# Editing an antibody against a lipoyl-binding domain

The target is a lipoyl-binding domain-containing protein, possibly just one domain of it. The site spans strands and loops, mixing nonpolar side chains with polar and charged ones.

Target sequence: MVKEVVMPKLSSTMKEGRIVKWLKKEGEKVQAGEPIVEIEAEKVTTKVEAPVSGTLEKILAPEGSTIPPGQPIALIREE

Starting antibody Fv: VH: EVQLVESGGGLVQPGKSLKLSCEASGFTFSDNIMHWVRQAPGRGLESVAYISDSGSSTKYADAVKGRFTVSRDNAKNLLFLQMNILKSEDTAMYYCARIRFGLDYWGQGTMVTVSS VL: DIQMTQSPSSLPASLGDRVTINCQASQDIYGSLNWYQQKPGKAPKLLIYYANNLEDGVPSRFSGSGSGRDSSFTISSLESEDIGSYYCQQSLQQPWTFGPGTKLEIK

HC and LC mark the antibody's heavy and light chains, each numbered sequentially. Every structure here is predicted, and every outcome is computed from those structures rather than measured.

At the start, HC Arg100 forms a salt bridge with target Glu16, and HC Phe101 lies against target Glu16, Thr66, Ile67 and Pro68. LC Tyr50 meets target Pro68 and Gln71. LC Tyr30 rests on target Leu60 and Leu75, with a backbone hydrogen bond to Gln71.

## Step 1

What happens with alanine in place of LC Gly31 and glutamine in place of LC Tyr50?

Predicted binding is greatly reduced, and no reliable pose emerges. The glycine only brushes target Gln71, whereas the tyrosine covers Pro68 and Gln71. Losing that ring is a plausible cause, though the alanine may contribute.

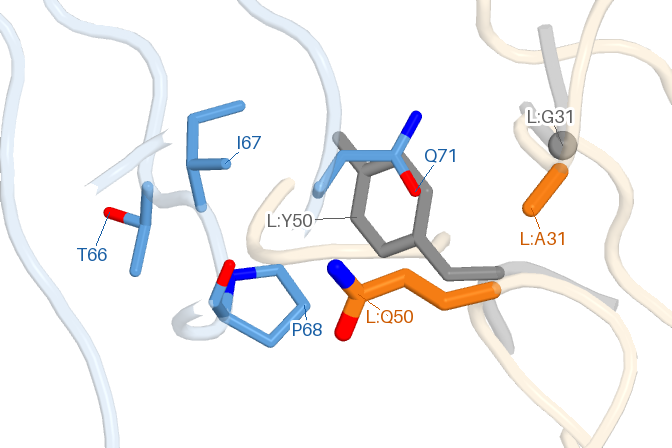
Glutamine in place of LC Tyr50 and alanine in place of LC Gly31, with old side chains gray, new ones orange, and target Pro68, Gln71 and neighbours blue. Each close-up shows one of several predicted models, with close polar atoms joined by dashes; the text counts only contacts that most of the models share.

## Step 2

What about glycine in place of HC Arg100 and proline in place of LC Gly31?

The pair sharply reduces predicted binding and leaves the pose uncertain. Glycine cannot keep the salt bridge to target Glu16, and proline may strain the loop beside target Gln71.

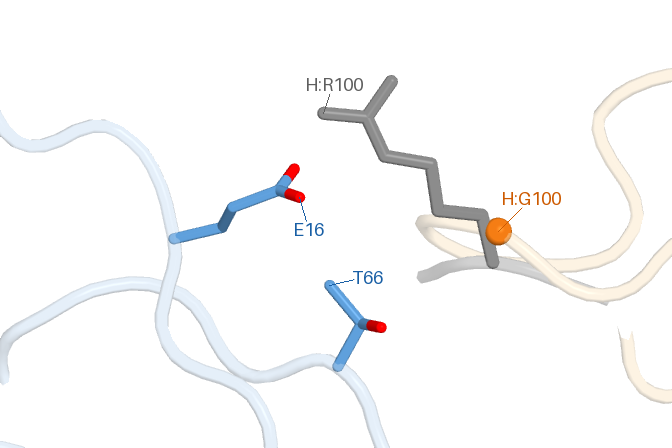
Glycine in place of HC Arg100, near target Glu16 and Thr66.

## Step 3

How do histidine in place of HC Arg100 and leucine in place of HC Phe101 fare?

Predicted binding is improved, making this the running best. Histidine trades the salt bridge for a hydrogen bond to target Glu16 and lies against Glu16 and Thr66. Leucine loses target Glu16 but keeps Thr66, Ile67 and Pro68. LC Tyr50 now reaches target Ile67 and hydrogen-bonds to the Thr66 backbone, suggesting that the smaller side chains allow a closer fit.

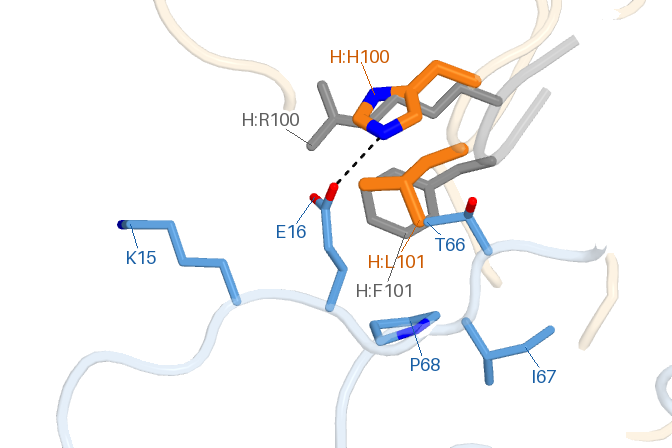
Histidine in place of HC Arg100 and leucine in place of HC Phe101, near target Glu16 and Thr66 to Pro68.

## Step 4

What follows from arginine in place of HC Leu101 and leucine in place of LC Asn53?

Predicted binding is much reduced, with no dependable pose. The asparagine only grazes target Pro68, so the likelier problem is putting a long, charged side chain against the largely nonpolar surface of target Thr66, Ile67 and Pro68.

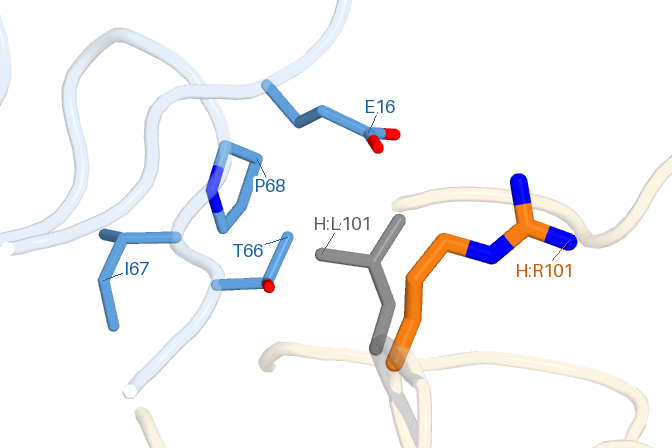
Arginine in place of HC Leu101, near target Glu16 and Thr66 to Pro68.

## Step 5

What comes of isoleucine in place of HC Asp53, glutamate in place of HC Ile99 and alanine in place of LC Ser32?

They improve predicted binding, and all three join the running best. The HC positions, previously without steady contacts, now brush target Gly64 and Ser65 respectively. Alanine gives up serine's hydrogen bond to target Gln71. HC Leu101 gains a backbone hydrogen bond to target Thr66, while LC Tyr50 loses its bond there. These small shifts do not clearly explain the gain.

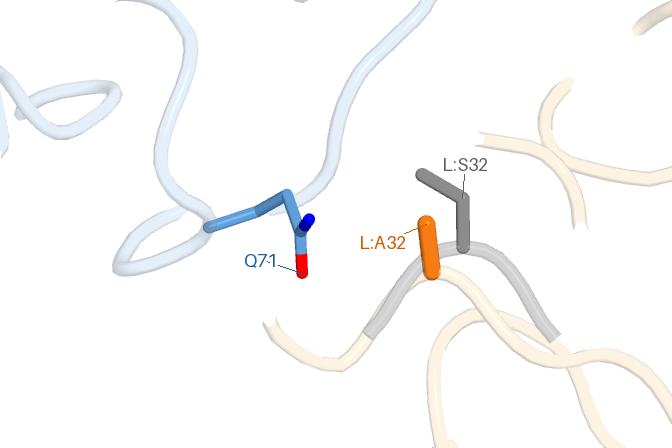
Alanine in place of LC Ser32, beside target Gln71.

## Step 6

What do histidine in place of HC Leu101 and leucine in place of LC Ala32 do?

They greatly reduce predicted binding, and the pose becomes unreliable. Polar histidine may suit target Thr66 and Ile67 less well than leucine does, while the larger LC side chain may crowd target Gln71.

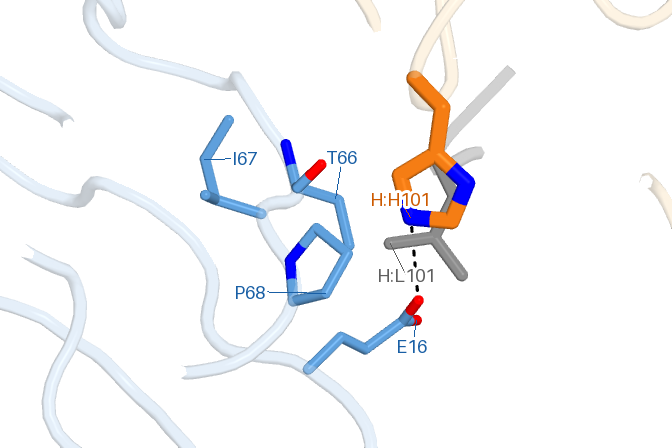
Histidine in place of HC Leu101, near target Glu16 and Thr66 to Pro68.

## Step 7

How about tryptophan in place of HC Tyr50, methionine in place of LC Tyr30 and leucine in place of LC Tyr50?

Predicted binding is sharply reduced, without a convincing pose. HC Tyr50 has no steady contact to lose, but LC Tyr30 covers target Leu60, Pro72 and Leu75, and LC Tyr50 covers target Ile67, Pro68 and Gln71. Nonpolar replacements may be insufficient without the broad rings.

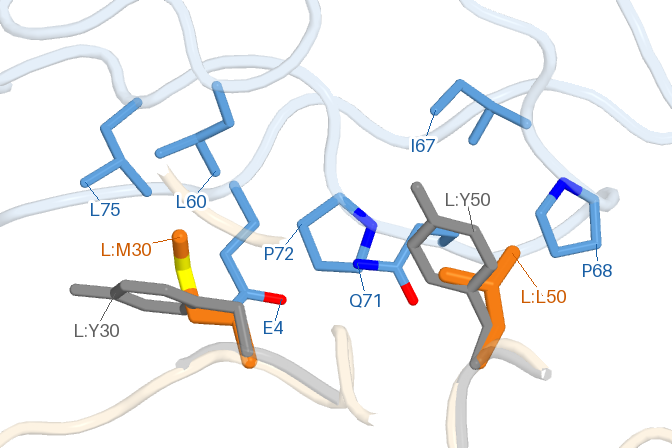
Methionine in place of LC Tyr30 and leucine in place of LC Tyr50, near target Leu60, Pro68 and Gln71.

## Step 8

What results from threonine in place of HC Glu99, aspartate in place of LC Tyr50 and glutamine in place of LC Asp56?

Predicted binding is heavily reduced, and no pose is trustworthy. Aspartate puts a charge where a ring covers target Ile67 and Pro68, and glutamine cannot keep LC Asp56's salt bridge to target Lys15. Either probably matters more than HC Glu99's faint contact with target Ser65.

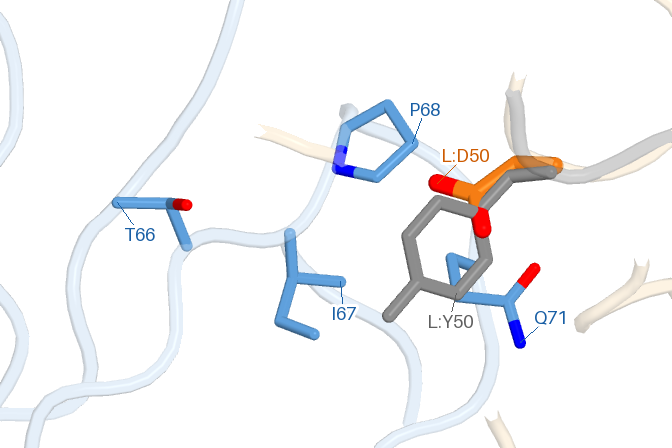
Aspartate in place of LC Tyr50, near target Ile67, Pro68 and Gln71.

## Step 9

What is the effect of phenylalanine in place of LC Tyr30 and tryptophan in place of LC Tyr49?

Predicted binding is reduced. Phenylalanine keeps target Pro72 and gains Glu4, but loses Leu60, Leu75 and the backbone hydrogen bond to Gln71. Tryptophan still meets target Pro68. HC Tyr50 and HC Ile53 settle against target Pro62 and Gly64, while HC Leu101 leaves target Ile67. The new contacts apparently fail to repay the losses.

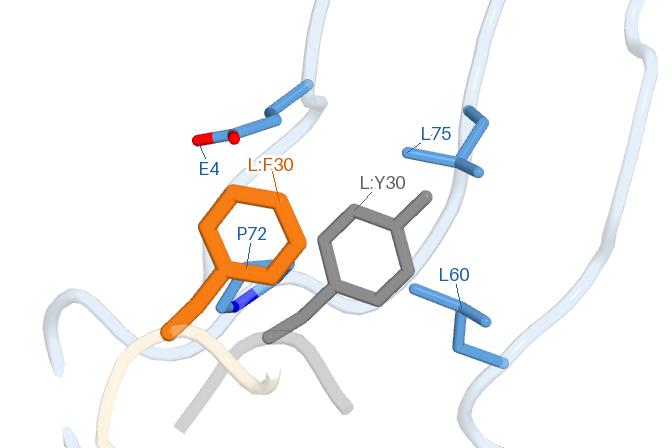
Phenylalanine in place of LC Tyr30, near target Glu4, Leu60, Pro72 and Leu75.

## Step 10

What happens with alanine in place of HC Leu101, arginine in place of LC Ala32 and serine in place of LC Asn52?

Predicted binding is greatly reduced. Arginine gains hydrogen bonds to the backbone of target Leu60 and Pro72, but LC Tyr30 loses its bond to target Gln71. Alanine only grazes target Thr66, surrendering leucine's packing and hydrogen bond, which may be the main cost. LC position 52 makes no steady contact either way.

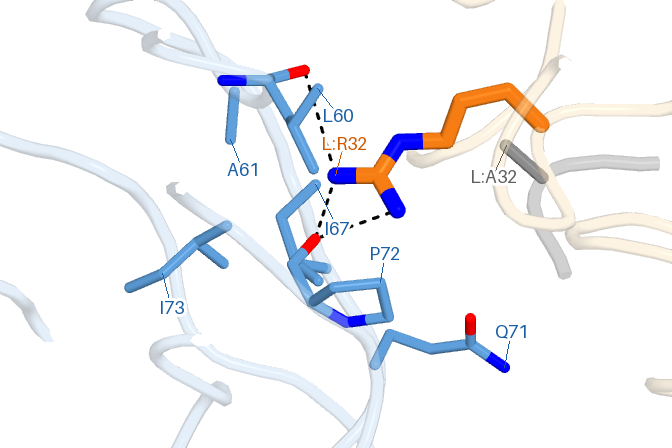
Arginine in place of LC Ala32, near target Leu60, Gln71 and Pro72.

## Step 11

How do aspartate in place of HC Ile53, arginine in place of HC His100 and histidine in place of HC Leu101 fare?

Together they sharply reduce predicted binding and leave no reliable pose. Two edits restore starting residues. The histidine is shared with step 6, again suggesting, without proving, a poor match for target Thr66 and Ile67.

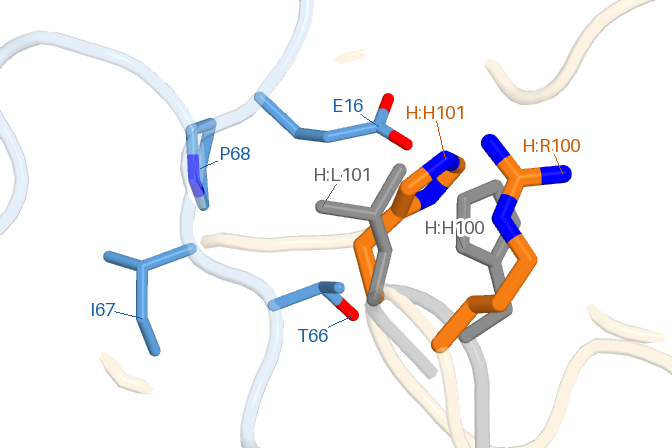
Arginine in place of HC His100 and histidine in place of HC Leu101, near target Glu16 and Thr66 to Pro68.

## Step 12

What about arginine in place of HC His100 and phenylalanine in place of LC Tyr50?

Predicted binding is improved, and both edits enter the running best. Arginine exchanges histidine's hydrogen bond for a salt bridge with target Glu16 while still lying against it. Phenylalanine keeps target Ile67, Pro68 and Gln71. Charge pairing may help, as may shedding a hydroxyl with no target partner.

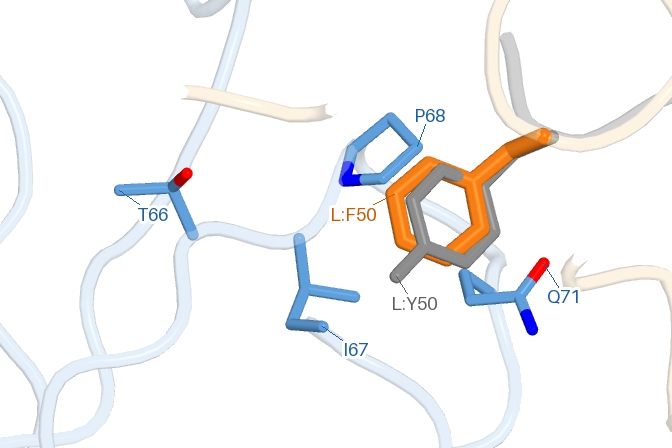
Phenylalanine in place of LC Tyr50, near target Ile67, Pro68 and Gln71.

## Step 13

What follows from phenylalanine in place of HC Leu101 and tyrosine in place of LC Phe50?

Predicted binding is much reduced. Phenylalanine touches the same residues as leucine but lacks the backbone hydrogen bond to target Thr66, and tyrosine loses target Ile67. The bulkier HC ring may hold the surfaces apart.

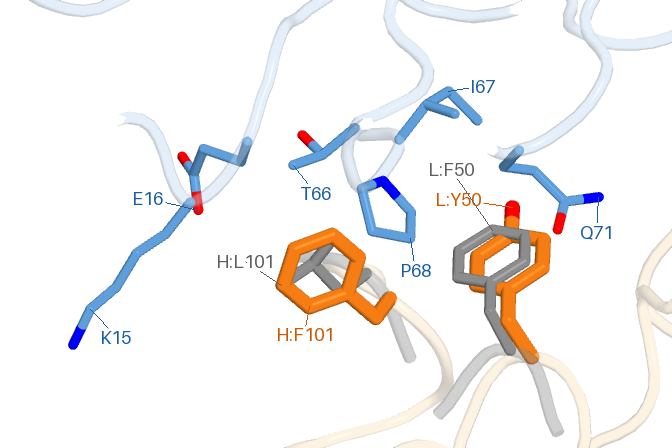
Phenylalanine in place of HC Leu101 and tyrosine in place of LC Phe50, near target Thr66 to Pro68 and Gln71.

## Step 14

What do asparagine in place of HC Asp31 and lysine in place of HC Arg100 do?

They greatly reduce predicted binding. Lysine keeps the salt bridge to target Glu16 but not the packing, and asparagine loses a faint contact with target Arg18. Arginine's flat end may matter, though these changes hardly explain so large a drop.

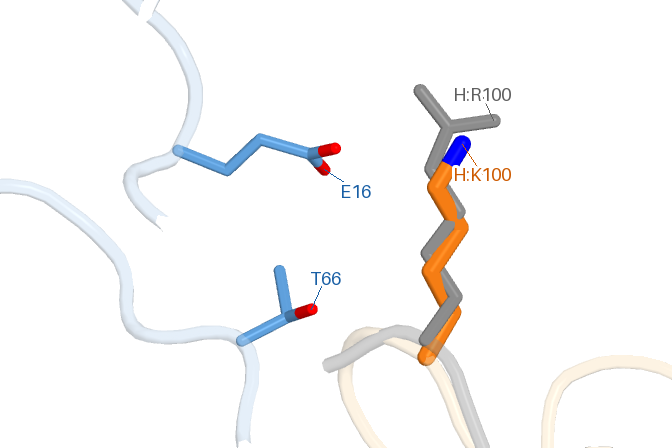
Lysine in place of HC Arg100, near target Glu16 and Thr66.

## Step 15

What comes of isoleucine in place of HC Leu101 and tyrosine in place of LC Phe50?

Predicted binding is sharply reduced. Tyrosine keeps the ring's contacts, but isoleucine loses target Glu16, Ile67 and the hydrogen bond to Thr66. HC Arg100 no longer lies against target Glu16, LC Tyr49 leaves target Pro68, and LC Asp56 releases target Lys15. Isoleucine branches closer to the backbone, which may shift the fit.

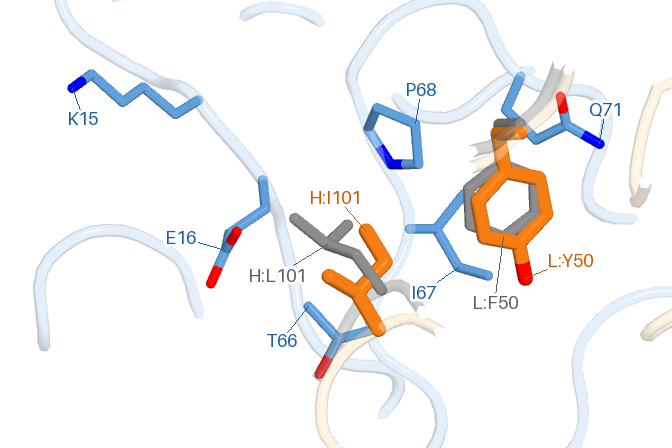
Isoleucine in place of HC Leu101 and tyrosine in place of LC Phe50, near target Lys15, Glu16 and Thr66 to Pro68.

## The design and its target

The step 12 design is best overall, with predicted binding greatly improved over the start. Its new residues are HC Ile53, Glu99 and Leu101, and LC Ala32 and Phe50.

Final sequence: VH: EVQLVESGGGLVQPGKSLKLSCEASGFTFSDNIMHWVRQAPGRGLESVAYISISGSSTKYADAVKGRFTVSRDNAKNLLFLQMNILKSEDTAMYYCARERLGLDYWGQGTMVTVSS VL: DIQMTQSPSSLPASLGDRVTINCQASQDIYGALNWYQQKPGKAPKLLIYFANNLEDGVPSRFSGSGSGRDSSFTISSLESEDIGSYYCQQSLQQPWTFGPGTKLEIK

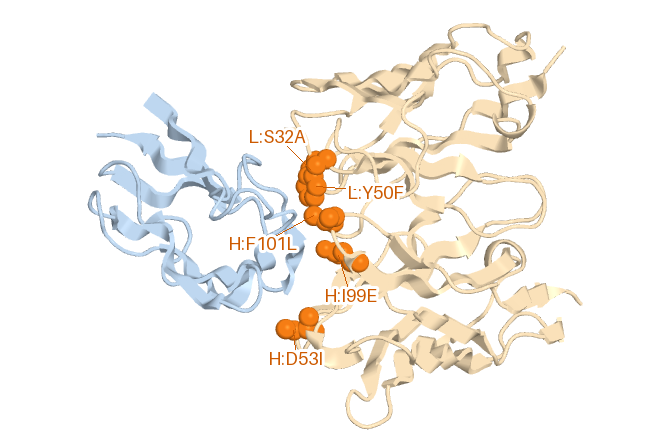
The final complex, with the target pale blue, the binder pale orange and side chains that differ from the start as orange spheres.

What does this target want from a binder?

The predictions favor leucine at HC 101, covering target Glu16 and Thr66 to Pro68, with a backbone hydrogen bond to Thr66. Beside it, they favor arginine at HC 100 against target Glu16, though histidine also serves. Aromatic rings suit the nonpolar patches: phenylalanine at LC 50 over target Ile67 and Pro68, and tyrosine at LC 30 over target Leu60 and Leu75. LC Tyr49, Asp56 and Leu92 add support at target Pro68, Lys15 and Leu60 respectively.

The predictions disfavor designs with tiny, polar, charged, aromatic or beta-branched residues at HC 101, nonaromatic ones at LC 50, bulky ones at LC 32, or glycine or lysine at HC 100. Because every step combines edits, each single-position preference remains an inference.